The target was the 8-oxo-dGTP pyrophosphatase MutT, a NUDIX-family enzyme from Micromonosporaceae.

Target sequence: MFAPPTVTEETRHLTASVVVIDPHAVRVLLVHHNATGRLMFPGGHVDPNEAPHEAALRELREETGLTADLYPSGPVVVLPGMRVLPVPWLVAEIPAPAKPDRGPGRPAEPAHSHLDALYLATGDSRRVPVALESEVATAQWVRLLDLDTLPVRAEVPELAWAAFDAVTVGAGVAR

Starting nanobody, numbered sequentially along the chain: QVQLQESGGGLVQAGGSLRLSCAASGNISVVNRMGWYRQAPGKEREFVAAILRGDRLEYADSVKGRFTISRDNAKNTVYLQMNSLKPEDTAVYYCASLTGSYWGQGTQVTVSS

In silico complex, binder last:
């Protein structure tokens, strides 16, 4: 007799997301996921054999029906024999709490985190987003100046304003 | 931690002027992205004016040409100069960090006809 193996400890899940700014209209693209009830940036898990920037852009298209131009974040280099991929604007580790065992098919999940590769992009807020996934209730351009009146995830205001500054004032290095 | 303190509100006749001040203490980065909001009785709070990094200014359509936002970085203070005041400008005016994390207590502006 032996106890079943403990839940496999996958302590980090790779995710990718994108902050899409319209710098002229002072707007950011947000999505409302049915499960959270909060507005957040488009994004999700990186698929097998997918680069993080590809996941960010795929999730953008799937969740909003829009495309956007990635804003350059890293050095401009050309390397022989290599394809240099877009560099994330920010990488954040986002904690996700443990979940208890909820019965068959719903095993306990240990505490884990999302390693989120956050990309920066610009877009045109005159383009009307359309949520293409059943898990997303709405997709919308939100005025940055109105964020405090909306049910946004806690990180959204700080990141949206930092992203706006990066695309309008410079690459986000102090000053 | 940041604290915001408004001053300069009061009663003024239509067509008059007032200058609001918002003194900030604490984290200097908050002063770089500050704005004014207002709330009239029975209405939702609305955006009035903001000063962004790089001194980019934003105004609500209802106040463009009449209100001017400015700042004095040496005093960590943001100002709202309100000219050509109208009765519909009557509200409690709040200064706030644009991330929404910090709000002042508000100052009443009343414009009599």
């Amino acid at each position: 007799m032996f106890a079943p193996p403990t839940v496999t400890e996958e302590t980090r899940h790779l995710t990718a997301s994108v902050v899409v700014i319209d710098p002229h209209a002072v707007r950011v693209l947000l999505v409302h996921h049915n499960a959270t009830g909060r507005l957040m940036f488009p994004g999700g898990h990186v698929d097998p054999n997918e680069a993080p920037h590809e996941a960010a852009l795929r999730e953008l298209r799937e969740e909003t029906g829009l495309t956007a131009d990635l804003y350059p974040s890293g050095p401009v280099v050309v390397l022989p024999g290599m394809r240099v991929l877009p560099v994330p604007w920010l990488v954040a580790e986002i904690p996700a709490p443990a979940k208890p065992d909820r019965g068959p098919g719903r095993p306990a999940e240990p505490a884990h985190s999302h390693l989120d590769a956050l990309y920066l992009a610009t877009g045109d807020s005159r383009r009307v987003p359309v949520a293409l996934e059943s898990e997303v209730a709405t997709a919308q351009w939100v005025r940055l100046l109105d964020l405090d009146t909306l049910p946004v995830r806690a990180e959204v205001p700080e990141l949206a304003w930092a992203a706006f500054d990066a695309v309008t004032v410079g690459a986000g290095v102090a000053r | 931690q940041v604290q915001l303190q408004e001053s300069g509100g009061g009663l003024v006749q239509a067509g008059g002027s007032l200058r609001l001040s918002c003194a900030a203490s604490g984290n200097i980065s908050v002063v770089n992205r500050m704005g004014w909001y207002r709330q009239a009785p029975g209405k939702e709070r609305e955006f009035v004016a903001a000063i962004l990094r790089g001194d980019r200014l934003e105004y609500a359509d209802s106040v463009k040409g009449r209100f001017t936002i400015s700042r004095d970085n040496a005093k960590n203070t943001v100002y709202l100069q309100m000219n050509s005041l109208k009765p519909e400008d009557t509200a409690v005016y709040y200064c706030a960090s644009l991330t929404g994390s910090y709000w002042g207590q508000g100052t009443q502006v009343t414009v009599s006809s």

All structures and binding effects described here were computed, not measured.

The first candidate, A50V/L52M/R56N, came out far behind the starting design in the prediction. In the nanobody's CDR2, Ala50 had grazed target Leu145, Leu52 had rested against target Trp161 and Phe164, and Arg56 had hydrogen-bonded to the target backbone at Pro23 and His24. The variant could not be placed reliably, and the loss could not be assigned to any one swap.

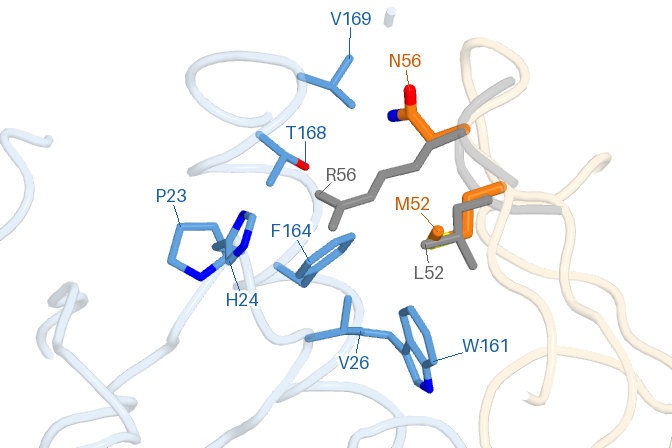
R56N and L52M are overlaid on the earlier pose near target Pro23, His24, Trp161 and Phe164, with old side chains gray, new ones orange and target residues blue. Here and below, any dashes link polar atoms that lie close in one sampled model; only those that persist from model to model count as bonds in the text.

G54W/R56W was predicted to be strongly deleterious. Binder Gly54 had made no consistent contact, whereas Arg56 had bonded to the target backbone. With two bulky indoles in CDR2, no dependable pose emerged. Crowding and the loss of arginine's hydrogen bonds were both plausible causes.

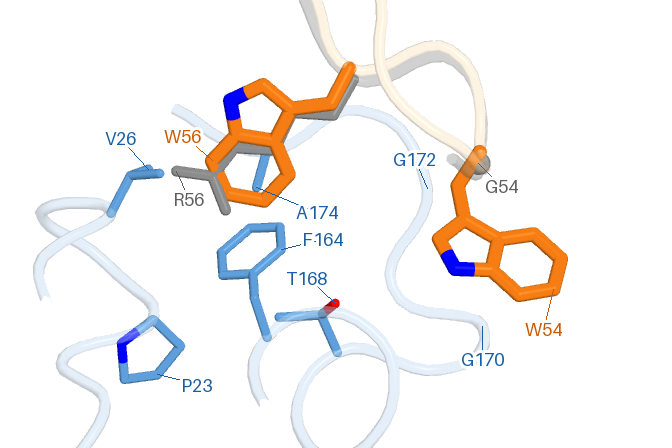
R56W and G54W are shown with target Pro23, Val26, Phe164 and Thr168.

With R56Y alone, predicted affinity fell sharply. The binding mode again became uncertain, so replacing binder Arg56 was enough to unsettle the model. Its long, flexible side chain carries several hydrogen-bond donors and probably reached the backbone carbonyls of target Pro23 and His24 in a way that a rigid ring could not.

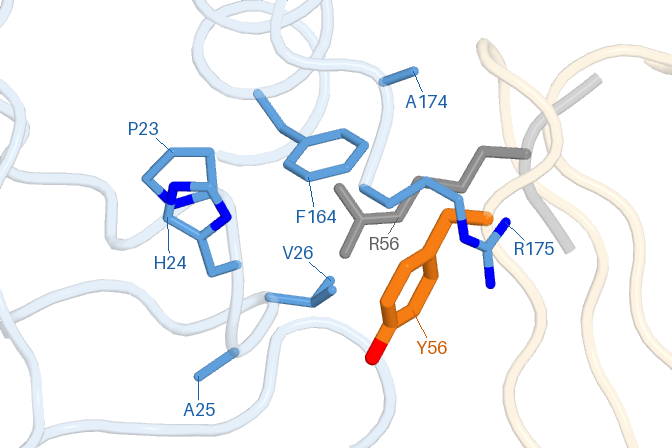
R56Y is shown beside target Pro23, His24, Ala25 and Val26.

R33Q, in CDR1, weakened the modelled interaction. Binder Arg33 had lain against target Trp161 and formed a salt bridge with Asp165. Glutamine kept the Trp161 contact and added Phe164, but made no bond to Asp165. Elsewhere, binder Leu98 lost its backbone hydrogen bond to Trp161, and binder Thr99 left target Glu158. New packing of binder Leu52 on target Val26 and binder Arg53 on target Val169 apparently did not compensate.

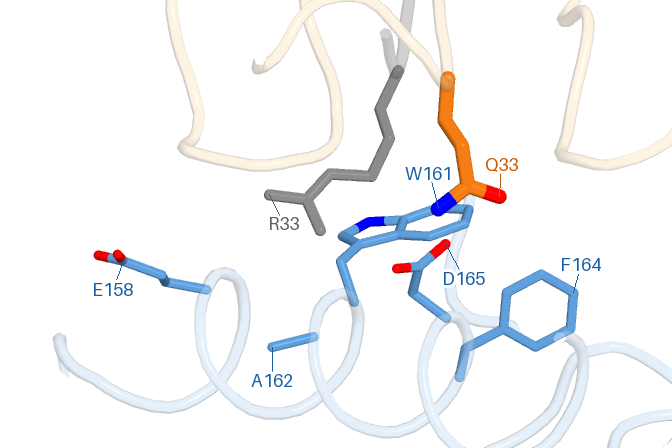
R33Q is shown with target Trp161, Phe164 and Asp165.

The predicted effect of R56V/L98M/T99G was negative. Binder Val56 touched target Phe164 instead of bonding to the backbone. In CDR3, Met98 kept the packing against target Trp161 but lost leucine's hydrogen bond to it and the contact with Leu145, while Gly99 only brushed Trp161. The whole nanobody shifted, breaking the bonds from its Tyr37, Arg45 and Arg53 to target Leu145, Asp148 and Asp165, respectively. The damage thus extended well beyond the swapped positions.

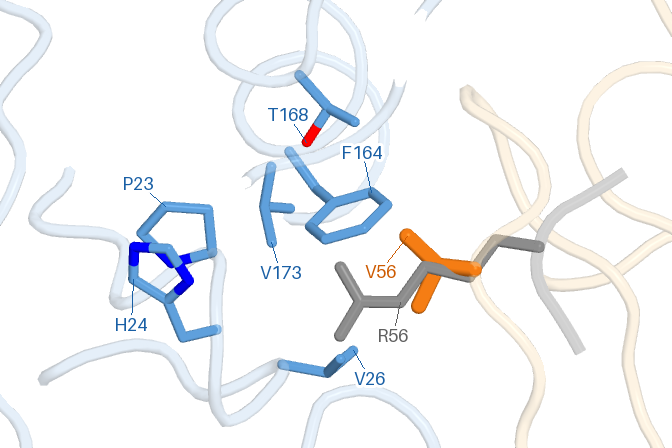
R56V is shown with target Pro23, His24, Val26 and Phe164.

T99R came out behind in the prediction. Binder Thr99 had sat against target Glu158 and Trp161. Arginine formed salt bridges with Glu158 and Asp165 and touched Ala162, but gave up Trp161. Binder Ser101 gained a hydrogen bond to target Asp148, while binder Arg45 lost its salt bridge there and Leu98 parted from target Leu145. The new charge pairs seemed to cost more in surrounding fit than they returned.

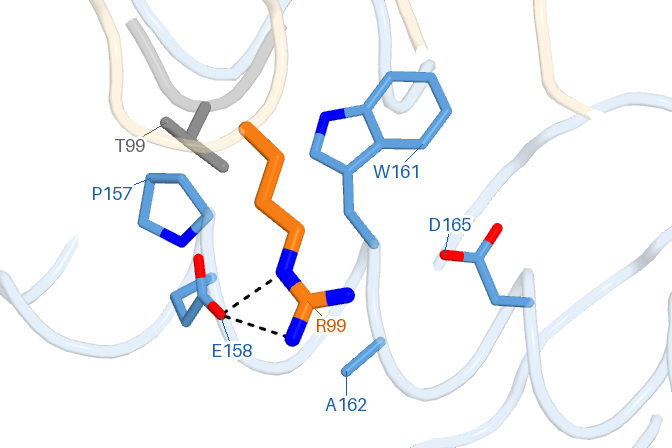
T99R is shown with target Glu158, Trp161, Ala162 and Asp165.

For A50L/L52Y/R53Y, predicted affinity dropped steeply. The swaps enlarged the binder residues facing target Leu145, Trp161 and Phe164, and removed the charge with which binder Arg53 had paired with target Asp165. No trustworthy pose was obtained, and the three effects could not be separated.

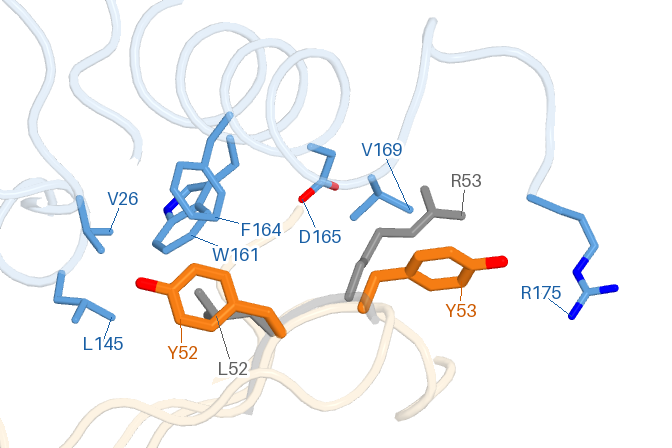
L52Y and R53Y are overlaid on the earlier pose near target Trp161, Phe164 and Asp165.

L52Y by itself was also predicted to be strongly deleterious. Binder Leu52 had fitted against the rings of target Trp161 and Phe164, whereas the tyrosine variant had no reliable placement. This hydrophobic site appeared to prefer leucine's compact, branched shape, and this swap alone could have accounted for the preceding result.

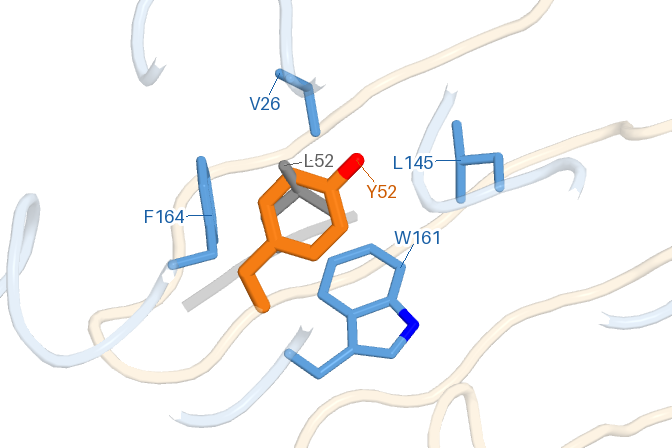
L52Y is shown with target Val26, Leu145, Trp161 and Phe164.

R33Y/R53K/L98F made the modelled interaction much weaker. It altered both binder arginines that had paired with target Asp165, although lysine kept the charge at position 53. It also put aromatic rings at binder positions 33 and 98, both next to target Trp161. Crowding around that tryptophan was conceivable, but the pose was too uncertain to show it.

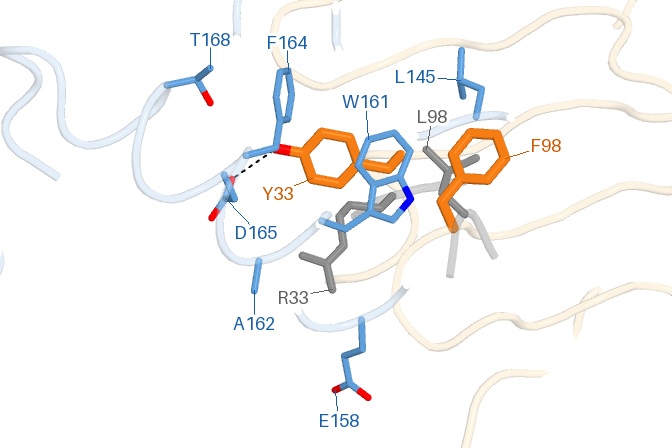
R33Y and L98F are shown with target Leu145, Trp161, Phe164 and Asp165.

T99V lowered predicted affinity. Valine is close to threonine in shape, yet it held neither of the contacts with target Glu158 and Trp161. Binder Leu98 lost its Leu145 packing and Trp161 hydrogen bond on the target, and Ser101 again displaced Arg45 as the binder's partner for target Asp148. Threonine's hydroxyl may have helped to position CDR3 along this partly acidic surface.

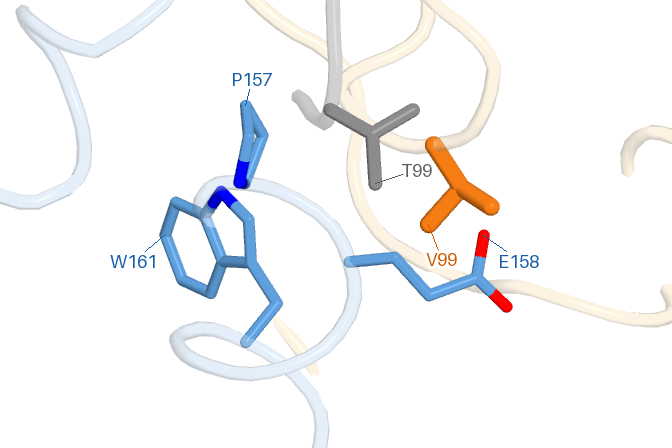
T99V is shown with target Pro157, Glu158 and Trp161.

L52D/G54F came out far behind in the prediction. It put a carboxylate where binder Leu52 had met target Trp161 and Phe164, and a large ring in place of the non-contacting Gly54. No convincing complex was modelled. Burying a charge against aromatic rings is generally costly, although the swap at position 54 may also have contributed.

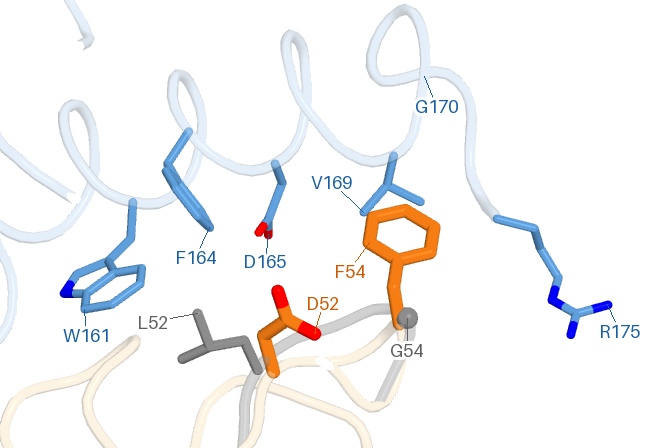
L52D and G54F are overlaid on the earlier pose near target Trp161, Phe164 and Asp165.

R33T had a negative predicted effect. Binder Thr33 still touched target Trp161 but offered nothing in place of the salt bridge to Asp165. Although binder Leu52 gained target Val26, CDR3 loosened: Leu98 lost target Leu145 and its hydrogen bond to Trp161, and Thr99 lost target Glu158. Together with R33Q, this suggested that position 33 needed a polar link to Asp165.

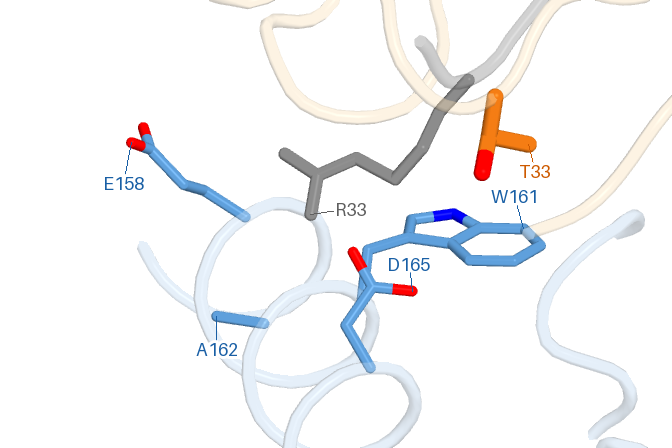
R33T is shown with target Glu158, Trp161 and Asp165.

S101R was predicted to be beneficial. Binder Ser101, in CDR3, had made no stable contact, and arginine reached target Glu158 to form a salt bridge. Unlike T99R, this swap engaged the acid from an unused position with no apparent loss elsewhere, which probably explained the gain. The candidate became the best design so far, and Arg101 was carried forward.

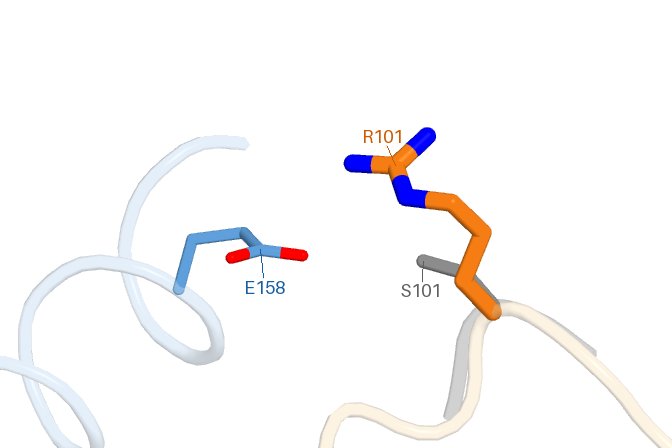
S101R is shown with target Glu158.

R53Y/T99S came out behind the S101R design in the prediction. Binder Tyr53 lay against target Asp165 and Val169 but could not keep arginine's salt bridge. Binder Ser99 retained target Glu158 and lost threonine's contacts with Pro157 and Trp161. Either loss could have been responsible, and neither swap was kept.

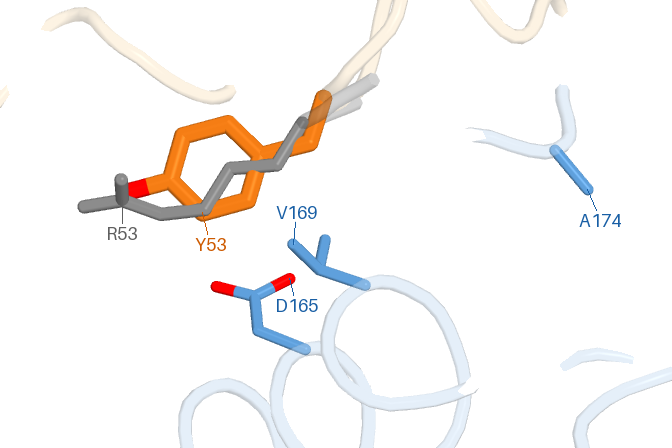
R53Y is shown with target Asp165, Val169 and Ala174.

With V30S/R33N/R53L, predicted affinity rose. Binder Asn33 packed against target Trp161 and Phe164 and hydrogen-bonded to Asp165, a link that glutamine and threonine had not made. Binder Leu53 traded a salt bridge for packing on target Asp165, Thr168 and Arg175, while position 30 stayed out of contact. Binder Leu52 and Arg56 both gained target Val26, though Arg56 lost its bond to target Pro23 and Arg45 its salt bridge to target Asp148. Broader packing with a neutral bond to Asp165 may have outweighed these losses, but no swap could be credited alone. All three entered the best design so far.

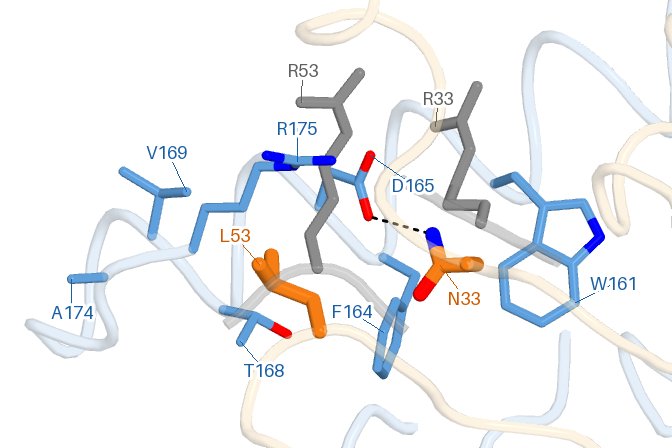
R53L and R33N are shown with target Trp161, Phe164, Asp165 and Thr168.

V31F/L53Y strengthened the modelled interaction further. In CDR1, Val31 had skimmed target Arg175, and Phe31 made no lasting contact. Binder Tyr53 kept target Thr168 and exchanged Asp165 and Arg175 for Val169, a plausible seat for an aromatic ring. Tyrosine here had earlier appeared in losing candidates, but alongside swaps at position 52 or 99 and without Asn33. The contacts did not establish which swap drove the gain, and both were carried into the best design so far.

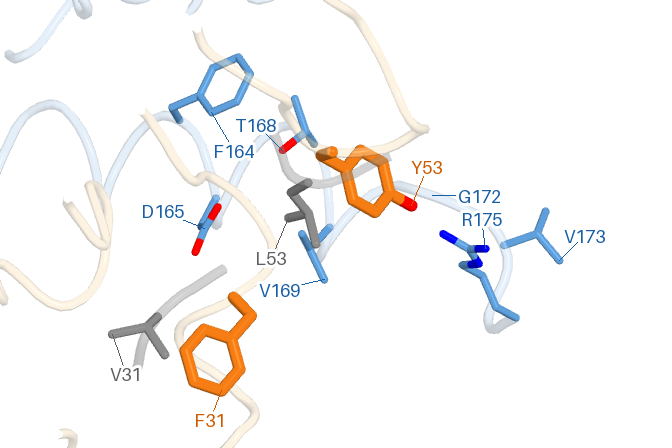
L53Y and V31F are shown with target Asp165, Thr168, Val169 and Arg175.

N32P was predicted to be neutral. Binder Asn32, in CDR1, had only lightly touched target Asp165 and Val169, whereas proline packed against Val169. The added nonpolar contact brought no clear benefit, and the swap was not retained.

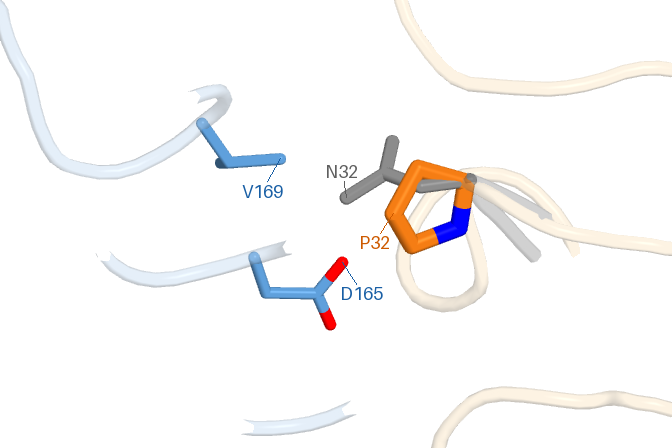
N32P is shown with target Asp165 and Val169.

The best design overall carried V30S/V31F/R33N/R53Y/S101R. It came out far ahead of the starting nanobody in the prediction, with a confidently modelled interface.

Final sequence: QVQLQESGGGLVQAGGSLRLSCAASGNISSFNNMGWYRQAPGKEREFVAAILYGDRLEYADSVKGRFTISRDNAKNTVYLQMNSLKPEDTAVYYCASLTGRYWGQGTQVTVSS

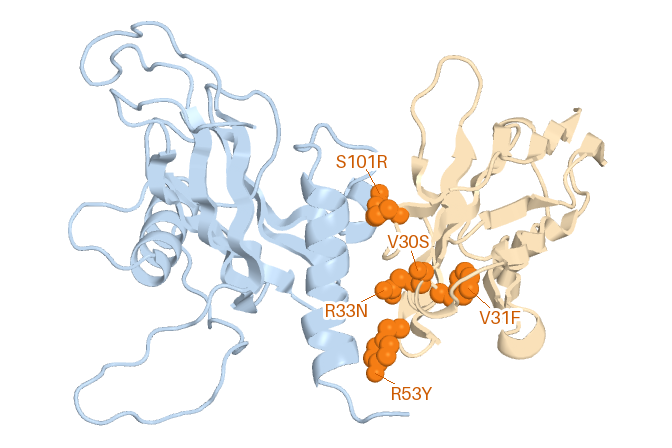
The final complex is shown with the target in pale blue, the binder in pale orange and the side chains that differ from the start as orange spheres.

The predictions favored a binder that covered the target's hydrophobic patch with moderately sized side chains. Binder Asn33, Leu52 and Leu98 surrounded target Trp161, and binder Phe47, Ala50 and Glu58 covered target Leu145, whose backbone bonded to binder Tyr37. Position 33 did best with a side chain able to bond to target Asp165, which binder Thr99 also reached in the final model. Position 53 accepted a hydrophobic or aromatic residue against target Thr168 and Val169, at least alongside Asn33.

At the edges, the models favored long, basic side chains. Binder Arg56 bonded to the backbone of target His24 and lay against Val26. Binder Arg101 finally paired with target Asp148 while packing on Pro157 and Glu158, and binder Arg45 and Trp103 also engaged Asp148. The predictions argued against replacing the binder's Leu52, Arg56 or Thr99, since every candidate that did so fell behind, and against leaving position 33 without a bond to target Asp165. Added charge was favored where it reached a target acid without disturbing the packing around Trp161 and Leu145.